Side-chain changes in a nanobody designed against a BrnT family toxin

Target, a BrnT family toxin from Chloroflexota: MYNIIVEYEWDAAKSAANVRAGRPSFEIIEDFEWETAVIFPSPRYGESRWAAIGLIGNRLYFVVYTPREGRRRIISLRSAGRQERTRYVRERT

Starting nanobody, numbered sequentially along its chain: QLQLVESGGGLVQAGGSMRLSCAASRNTRGIPMGWHRQAPGKQRELVAKIILDVTDYADSVKGRFTISRDNTKNTVYLQMNSLKVEDTAVYYCAAAIRRGSWDYWGQGTQVTVSS

The two are predicted to dock like this:
Amino acid sequence: MYNIIVEYEWDAAKSAANVRAGRPSFEIIEDFEWETAVIFPSPRYGESRWAAIGLIGNRLYFVVYTPREGRRRIISLRSAGRQERTRYVRERT
Amino acid sequence: QLQLVESGGGLVQAGGSMRLSCAASRNTRGIPMGWHRQAPGKQRELVAKIILDVTDYADSVKGRFTISRDNTKNTVYLQMNSLKVEDTAVYYCAAAIRRGSWDYWGQGTQVTVSS
Repeated sequence: MYNIIVEYEWDAAKSAANVRAGRPSFEIIEDFEWETAVIFPSPRYGESRWAAIGLIGNRLYFVVYTPREGRRRIISLRSAGRQERTRYVRERT
Repeated sequence: QLQLVESGGGLVQAGGSMRLSCAASRNTRGIPMGWHRQAPGKQRELVAKIILDVTDYADSVKGRFTISRDNTKNTVYLQMNSLKVEDTAVYYCAAAIRRGSWDYWGQGTQVTVSS
């Protein structure tokens, strides 16, 4: 269906704002483990958005993205909170 | 691919302890790992599972068995204490890479508990 390797795009200003807020740069998405991610719809007023909970290294992250011409456009990226961790464990078992 | 190799089984007296190991060919941190067992003539049953640092156990082994993970060695353990004759079975390590199923299995290790 699609290539295993997925390319990314994002708003550079949003990634920079993330870093200023003490969150990671969107660049770390390159190491995100999609094979074991929990993925679900996260629609927002007419937009086709998806959420993914998955590992980068030893930590869980929460990613919001939209599919766009064979790529994933990253809208939001942060460390997973308690709710996302609970959901990850529940849905992976 | 993922390969799983169990070790540590053998003969042990009732009331004794034994530790099983499951060596994986790669990191399994985000992958549910489980120990299953099958006694002769019985269906295979899940005994313990772990994902990240969250564990769950079959009622028959709660308080006696402990599953743990050492990600630096890609190894999952099953510590079995207060062993009973009814714990006699072939013990299998399994991984659930795809949702909803145990996709990868080791060859199994025999545990025999004598009275």

All structures and effects on binding described here were computed predictions, and none was measured in a laboratory.

1. G to N at position 30, in the binder's CDR1, was predicted to be favorable for binding. The glycine had only brushed target L55, Y88 and R92, and the asparagine lay just as lightly against target L55, G57 and N58. The larger differences arose elsewhere. Binder P32 came to rest on target T93, binder K49 formed a hydrogen bond to the same residue, and binder R98 gained a backbone hydrogen bond to target R92, although binder I51 lost its contact with that arginine. The benefit was therefore probably indirect, through the way the loops were seated. This variant became the best design so far.

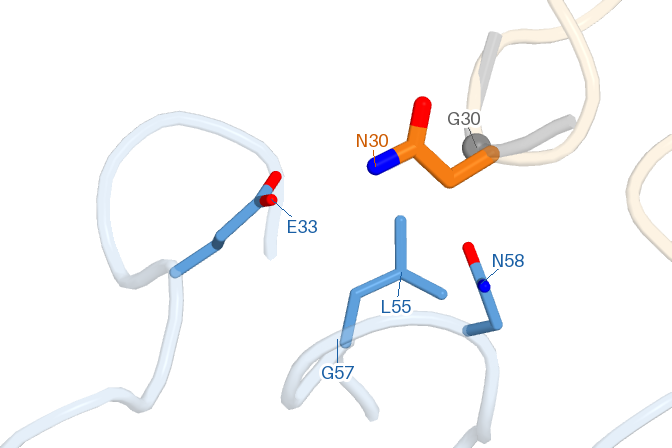
G to N at position 30 near target L55, G57 and N58, with the old binder laid onto the new pose, the old residue in gray, the new one in orange and target residues in blue. The close-ups each come from a single predicted structure, whose polar contacts are dashed; the text goes by what most predictions agree on, which may be fewer bonds.

2. Where R to W at position 99 and G to N at position 100 were made together in CDR3, predicted affinity slipped. The tryptophan spread over target T36, V38, E91 and R92 but gave up the arginine's hydrogen bond to the backbone of target A37. The glycine had bonded backbone to backbone with target R92, whereas the asparagine merely grazed target T93. Binder R98 also lost its backbone bond to target R92, while binder I51 regained contact there. The lost hydrogen bonds may have outweighed the added packing, though neither change was tested alone. Both were discarded.

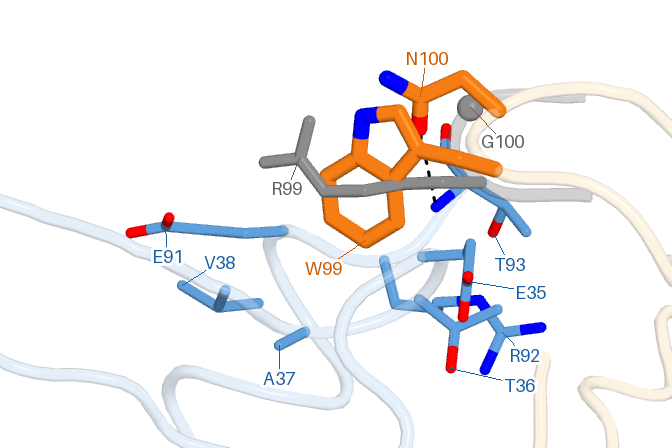
R to W at position 99 and G to N at position 100, with target E35 to V38 and E91 to T93.

3. I to V at position 51 and A to Q at position 96 left the modelled hold on the target far looser than that of the best design so far. The CDR2 isoleucine had rested against Y88 and V89 on a target helix, and the CDR3 alanine had made a backbone hydrogen bond to target R92. The variant could not be placed reliably, so its contacts were unknown. Valine may have been too short for the hydrophobic patch, or glutamine too large for a close backbone approach. Neither was kept.

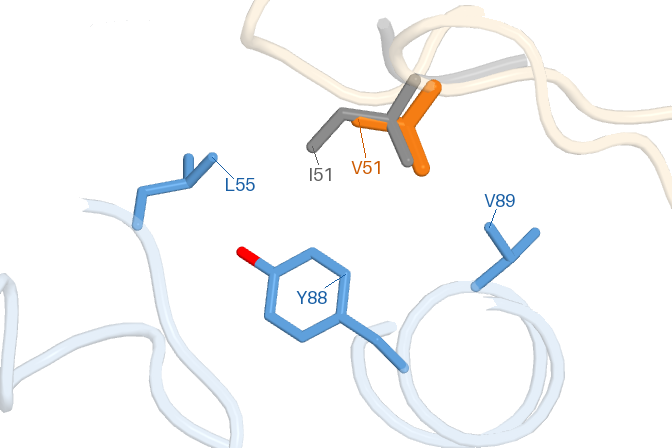
I to V at position 51, with target L55, Y88 and V89.

4. N to L at position 30 and R to L at position 98 were expected to lower affinity greatly. The asparagine had sat lightly beside target L55, G57 and N58, and the CDR3 arginine had made a backbone hydrogen bond to target R92. Both changes replaced a polar side chain with a hydrocarbon, which might have altered how the loops lay, but no dependable pose emerged to show it. The pair was dropped.

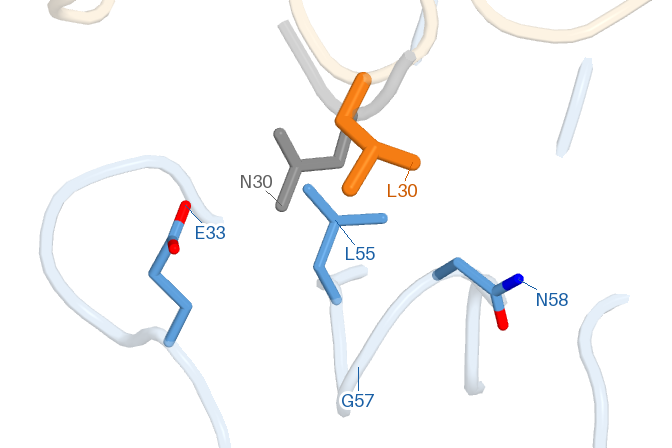
N to L at position 30, with target E33, L55, G57 and N58.

5. Predicted affinity following D to G at position 56, in CDR2, decreased sharply relative to the best design so far. The aspartate had made only glancing contact with V89 and R90 on the target helix, and the glycine made no lasting contact at all. Binder K49 lost its hydrogen bond to the backbone of target R90, while binder R99 gained contact with target R92. The aspartate's charge may have complemented this arginine-rich helix or helped to position the binder's lysine, and glycine may also have loosened the local backbone. Despite its sparse contacts the aspartate evidently mattered, and it stayed.

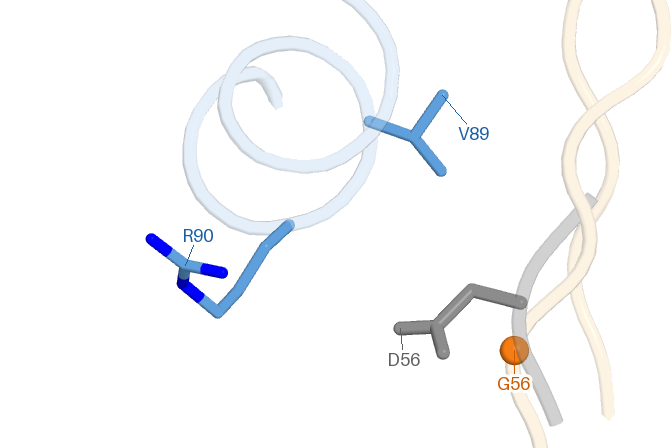
D to G at position 56, with target V89 and R90.

6. R to T at position 29 with L to S at position 52 was predicted to be strongly unfavorable. The CDR1 arginine had leaned on target N58, and the CDR2 leucine had covered target L55, N58, R59 and L60. A small, polar serine would be a poor partner for the two target leucines. That explanation remained tentative, since the changes came together and the variant had no trustworthy pose. Both were set aside.

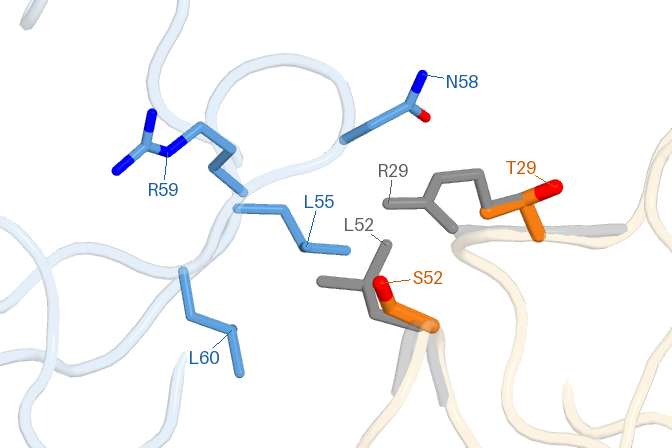
L to S at position 52 and R to T at position 29, with the variant laid onto the earlier design's pose beside target L55, N58, R59 and L60.

7. Where R to Y at position 99 was made, the binder's predicted affinity climbed. The arginine had touched target T36 and hydrogen-bonded to the backbone of target A37. The tyrosine lay against target T36, A37, V38 and R92 and bonded to the backbone of target E91, bridging a loop and strand on one side and the helix on the other. It probably suited the site by combining a flat packing surface with a polar hydroxyl. The tryptophan of round 2 had packed broadly without such a bond, though its companion change clouded the comparison. The tyrosine was carried forward.

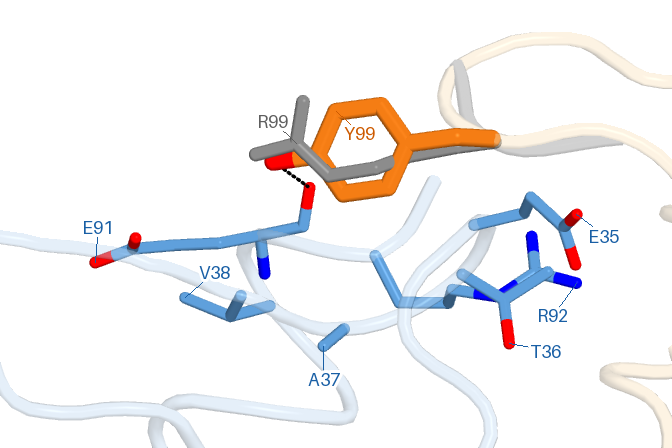
R to Y at position 99, with target T36, A37, V38, E91 and R92.

8. R to Q at position 29 and S to R at position 101 left the computed hold on the target tighter. The glutamine rested on target N58 as the arginine had, and neither residue at CDR3 position 101 made persistent contact with the target. The contacts thus did not explain the gain, nor could it be assigned to one change. Both entered the best design so far.

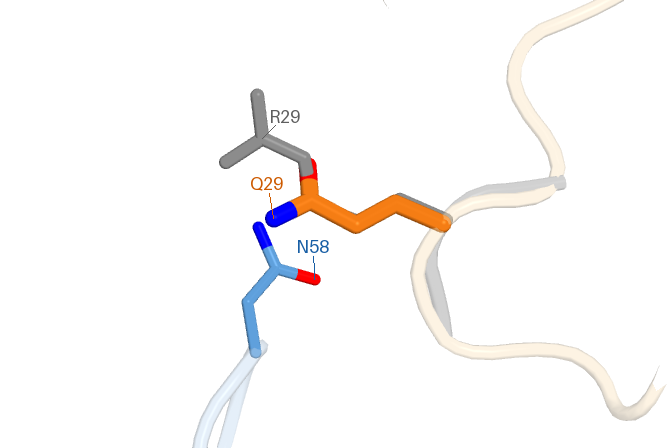
R to Q at position 29, with target N58.

9. Q to R at position 29 and Y to R at position 99 were expected to lower affinity by a wide margin. Position 29 again kept its contact with target N58. The arginine at 99 touched target T36 and R92 and bonded to the backbone of target A37, but it lacked the tyrosine's packing against target A37 and V38 and its bond to target E91. Binder D56 also ceased to pack against target V89 and R90. The result agreed with the value of tyrosine seen in round 7, although position 29 may have contributed. Neither reversal was kept.

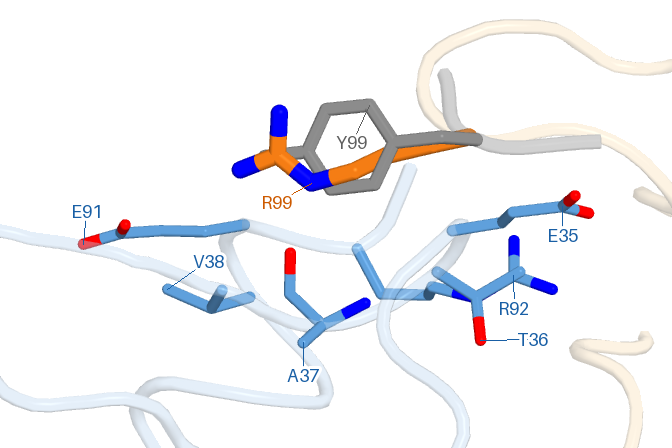
Y to R at position 99, with target T36, A37, V38, E91 and R92.

10. Modelled affinity following Q to R at position 29 and D to Y at position 56 decreased steeply. In the best design so far, the glutamine touched target N58, while the aspartate now packed against target V89 and R90 and formed a salt bridge with the latter. No reliable arrangement was found for the variant. A bulky, neutral tyrosine could not have preserved the salt bridge, a plausible cause in light of round 5, though this round did not isolate it. The changes were discarded.

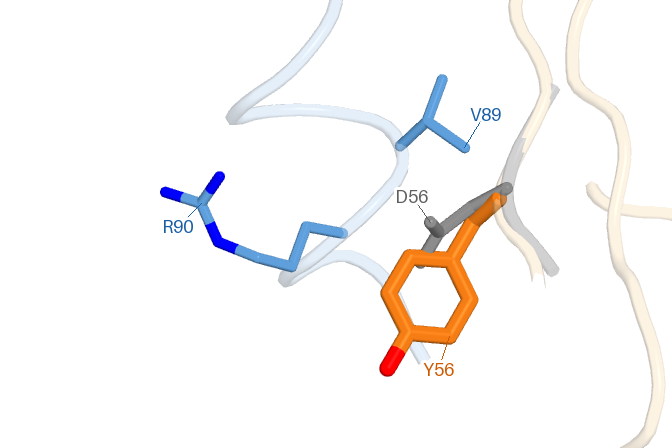
D to Y at position 56, with target V89 and R90.

11. N to F at position 30 with I to E at position 97 was computed to be highly unfavorable. The asparagine had skimmed target L55, G57 and N58, and the CDR3 isoleucine had made a backbone hydrogen bond to target R92. A large ring may have crowded the target loop, or the new charge may have disturbed CDR3, but the variant's placement was too uncertain to tell. The best design so far stood.

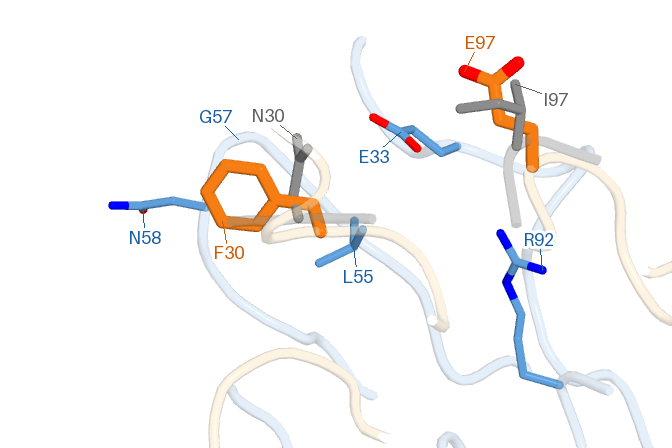
N to F at position 30 and I to E at position 97, with target L55, G57, N58 and R92.

12. Where P to L at position 32 and V to I at position 54 were made, predicted affinity rose. The CDR1 leucine kept the proline's contacts with target R92 and T93. The CDR2 isoleucine kept the valine's contacts with R85 and V89 on the target helix and also reached L60 on a target strand. The hydrogen bond from binder K49 to target T93 was lost, as was the backbone bond from binder I97 to target R92. Fuller hydrophobic packing may have more than repaid these losses, though the share of each change was unknown. Both were carried forward.

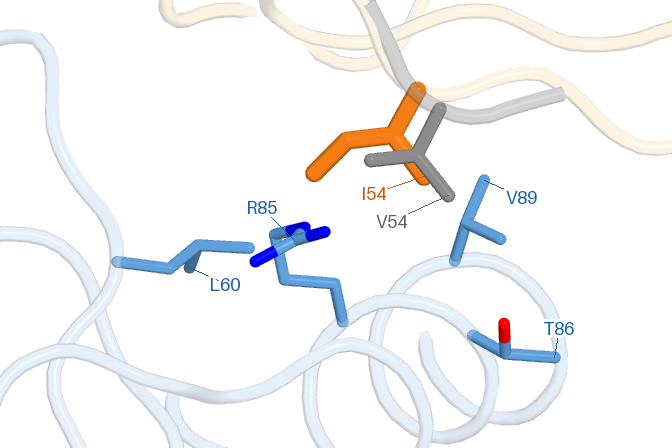
V to I at position 54, with target L60, R85, T86 and V89.

13. R to P at position 98 left the predicted hold looser than that of the best design so far. Neither residue engaged the target closely: the arginine had by now only grazed target T36 and R92, and the proline grazed target E35 and T36. The neighboring binder Y99, however, lost its packing against target T36, A37 and V38. Proline restricts the backbone and probably drew the tyrosine out of place. New hydrogen bonds, from binder K49 to the backbone of target R92 and from the backbone of binder G100 to target T93, apparently did not compensate. The arginine stayed.

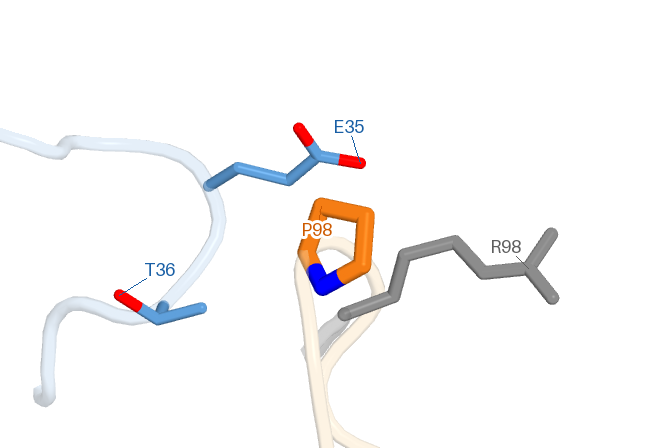
R to P at position 98, with the old binder laid onto the new pose near target E35 and T36.

14. N to E at position 30 and I to F at position 54 were expected to reduce affinity severely. The asparagine had lain at the edge of target L55, G57 and N58, and the isoleucine had fitted among target L60, R85 and V89. Phenylalanine may have overfilled that space, or glutamate may have been poorly tolerated beside the target loop. Without a credible pose neither idea could be checked, and both changes were dropped.

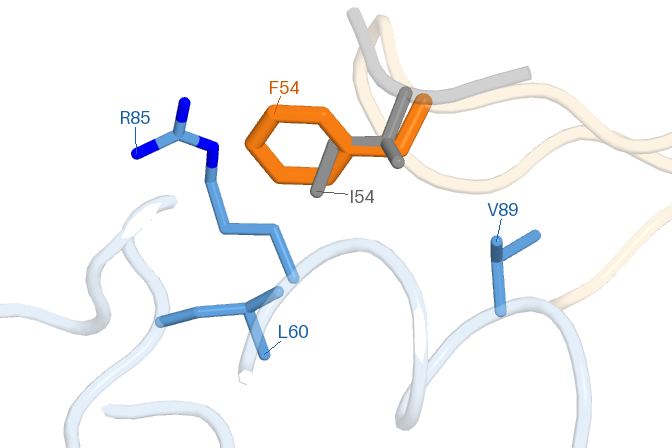
I to F at position 54, with target L60, R85 and V89.

15. Predicted affinity following Q to S at position 29 was roughly maintained. The glutamine had packed against target N58, which the shorter serine scarcely reached. That contact therefore seemed to contribute little. With no clear gain from the change, the glutamine was retained.

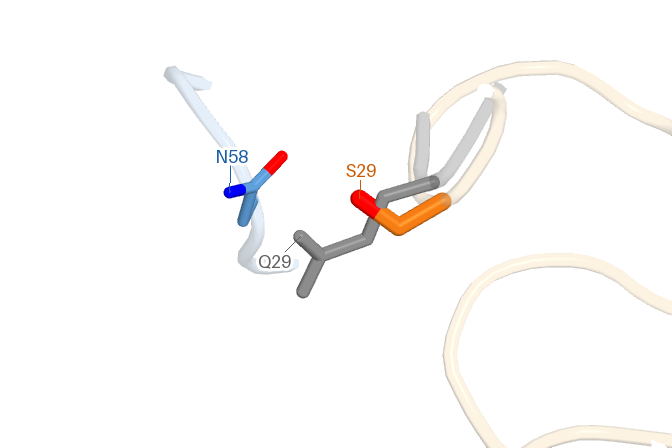
Q to S at position 29, with target N58.

16. Q to T at position 29 with L to D at position 32 was predicted to be very unfavorable. The glutamine had touched target N58 and the leucine target R92 and T93, while the variant could not be positioned with confidence. Since position 29 had tolerated serine, suspicion fell on the aspartate, which offers little packing surface and is costly to withdraw from water, even near an arginine. Threonine was never tested alone, however, and could not be cleared. Neither change was kept.

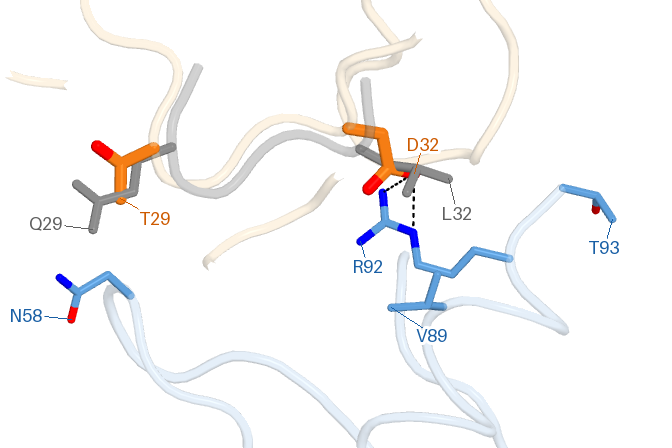
L to D at position 32 and Q to T at position 29, with target N58, V89, R92 and T93.

The best design overall was that of round 12, which had a confidently modelled interface and was predicted to bind far better than the starting nanobody. It carried R to Q at position 29, G to N at 30, P to L at 32, V to I at 54, R to Y at 99 and S to R at 101.

Final sequence: QLQLVESGGGLVQAGGSMRLSCAASRNTQNILMGWHRQAPGKQRELVAKIILDITDYADSVKGRFTISRDNTKNTVYLQMNSLKVEDTAVYYCAAAIRYGRWDYWGQGTQVTVSS

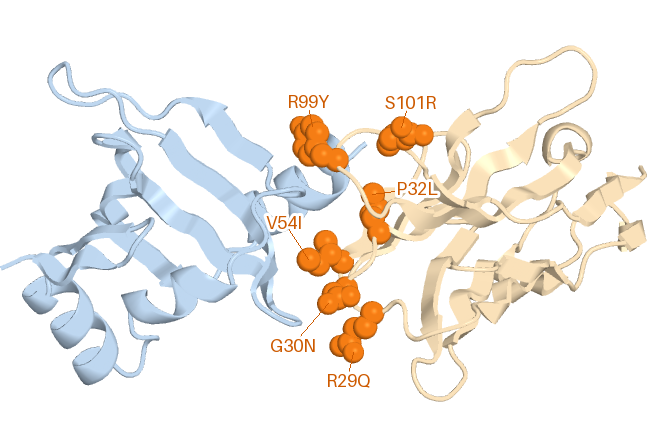
The whole final complex, with the target in pale blue, the binder in pale orange and side chains that differ from the start as orange spheres.

The predictions favored a binder that held the target helix from R85 to R92 together with the strands and loops beside it. In CDR2 this meant aliphatic side chains, with I51 on target Y88 and V89, L52 on target L55 and L60, and I54 among target L60, R85 and V89. Beside them, binder D56 paired its charge with target R90, and binder K49 bonded to the helix backbone. In CDR3 the predictions favored a tyrosine at 99 bridging target T36 to V38 and the helix, while the small binder residues A96 and G100 made backbone bonds to target R92 and binder W102 rested on target T93. In CDR1, asparagine was preferred to glycine at 30, a leucine at 32 covered target R92 and T93, and glutamine or serine served at 29.

The single changes to avoid, by these predictions, were glycine in place of the aspartate at binder position 56 and proline at 98, next to the tyrosine. Paired changes argued less directly against hydrophobic or acidic residues at 30, acidic ones at 32 and 97, smaller ones at 51 and 52, aromatic ones at 54 and 56, and larger ones at 96 and 100.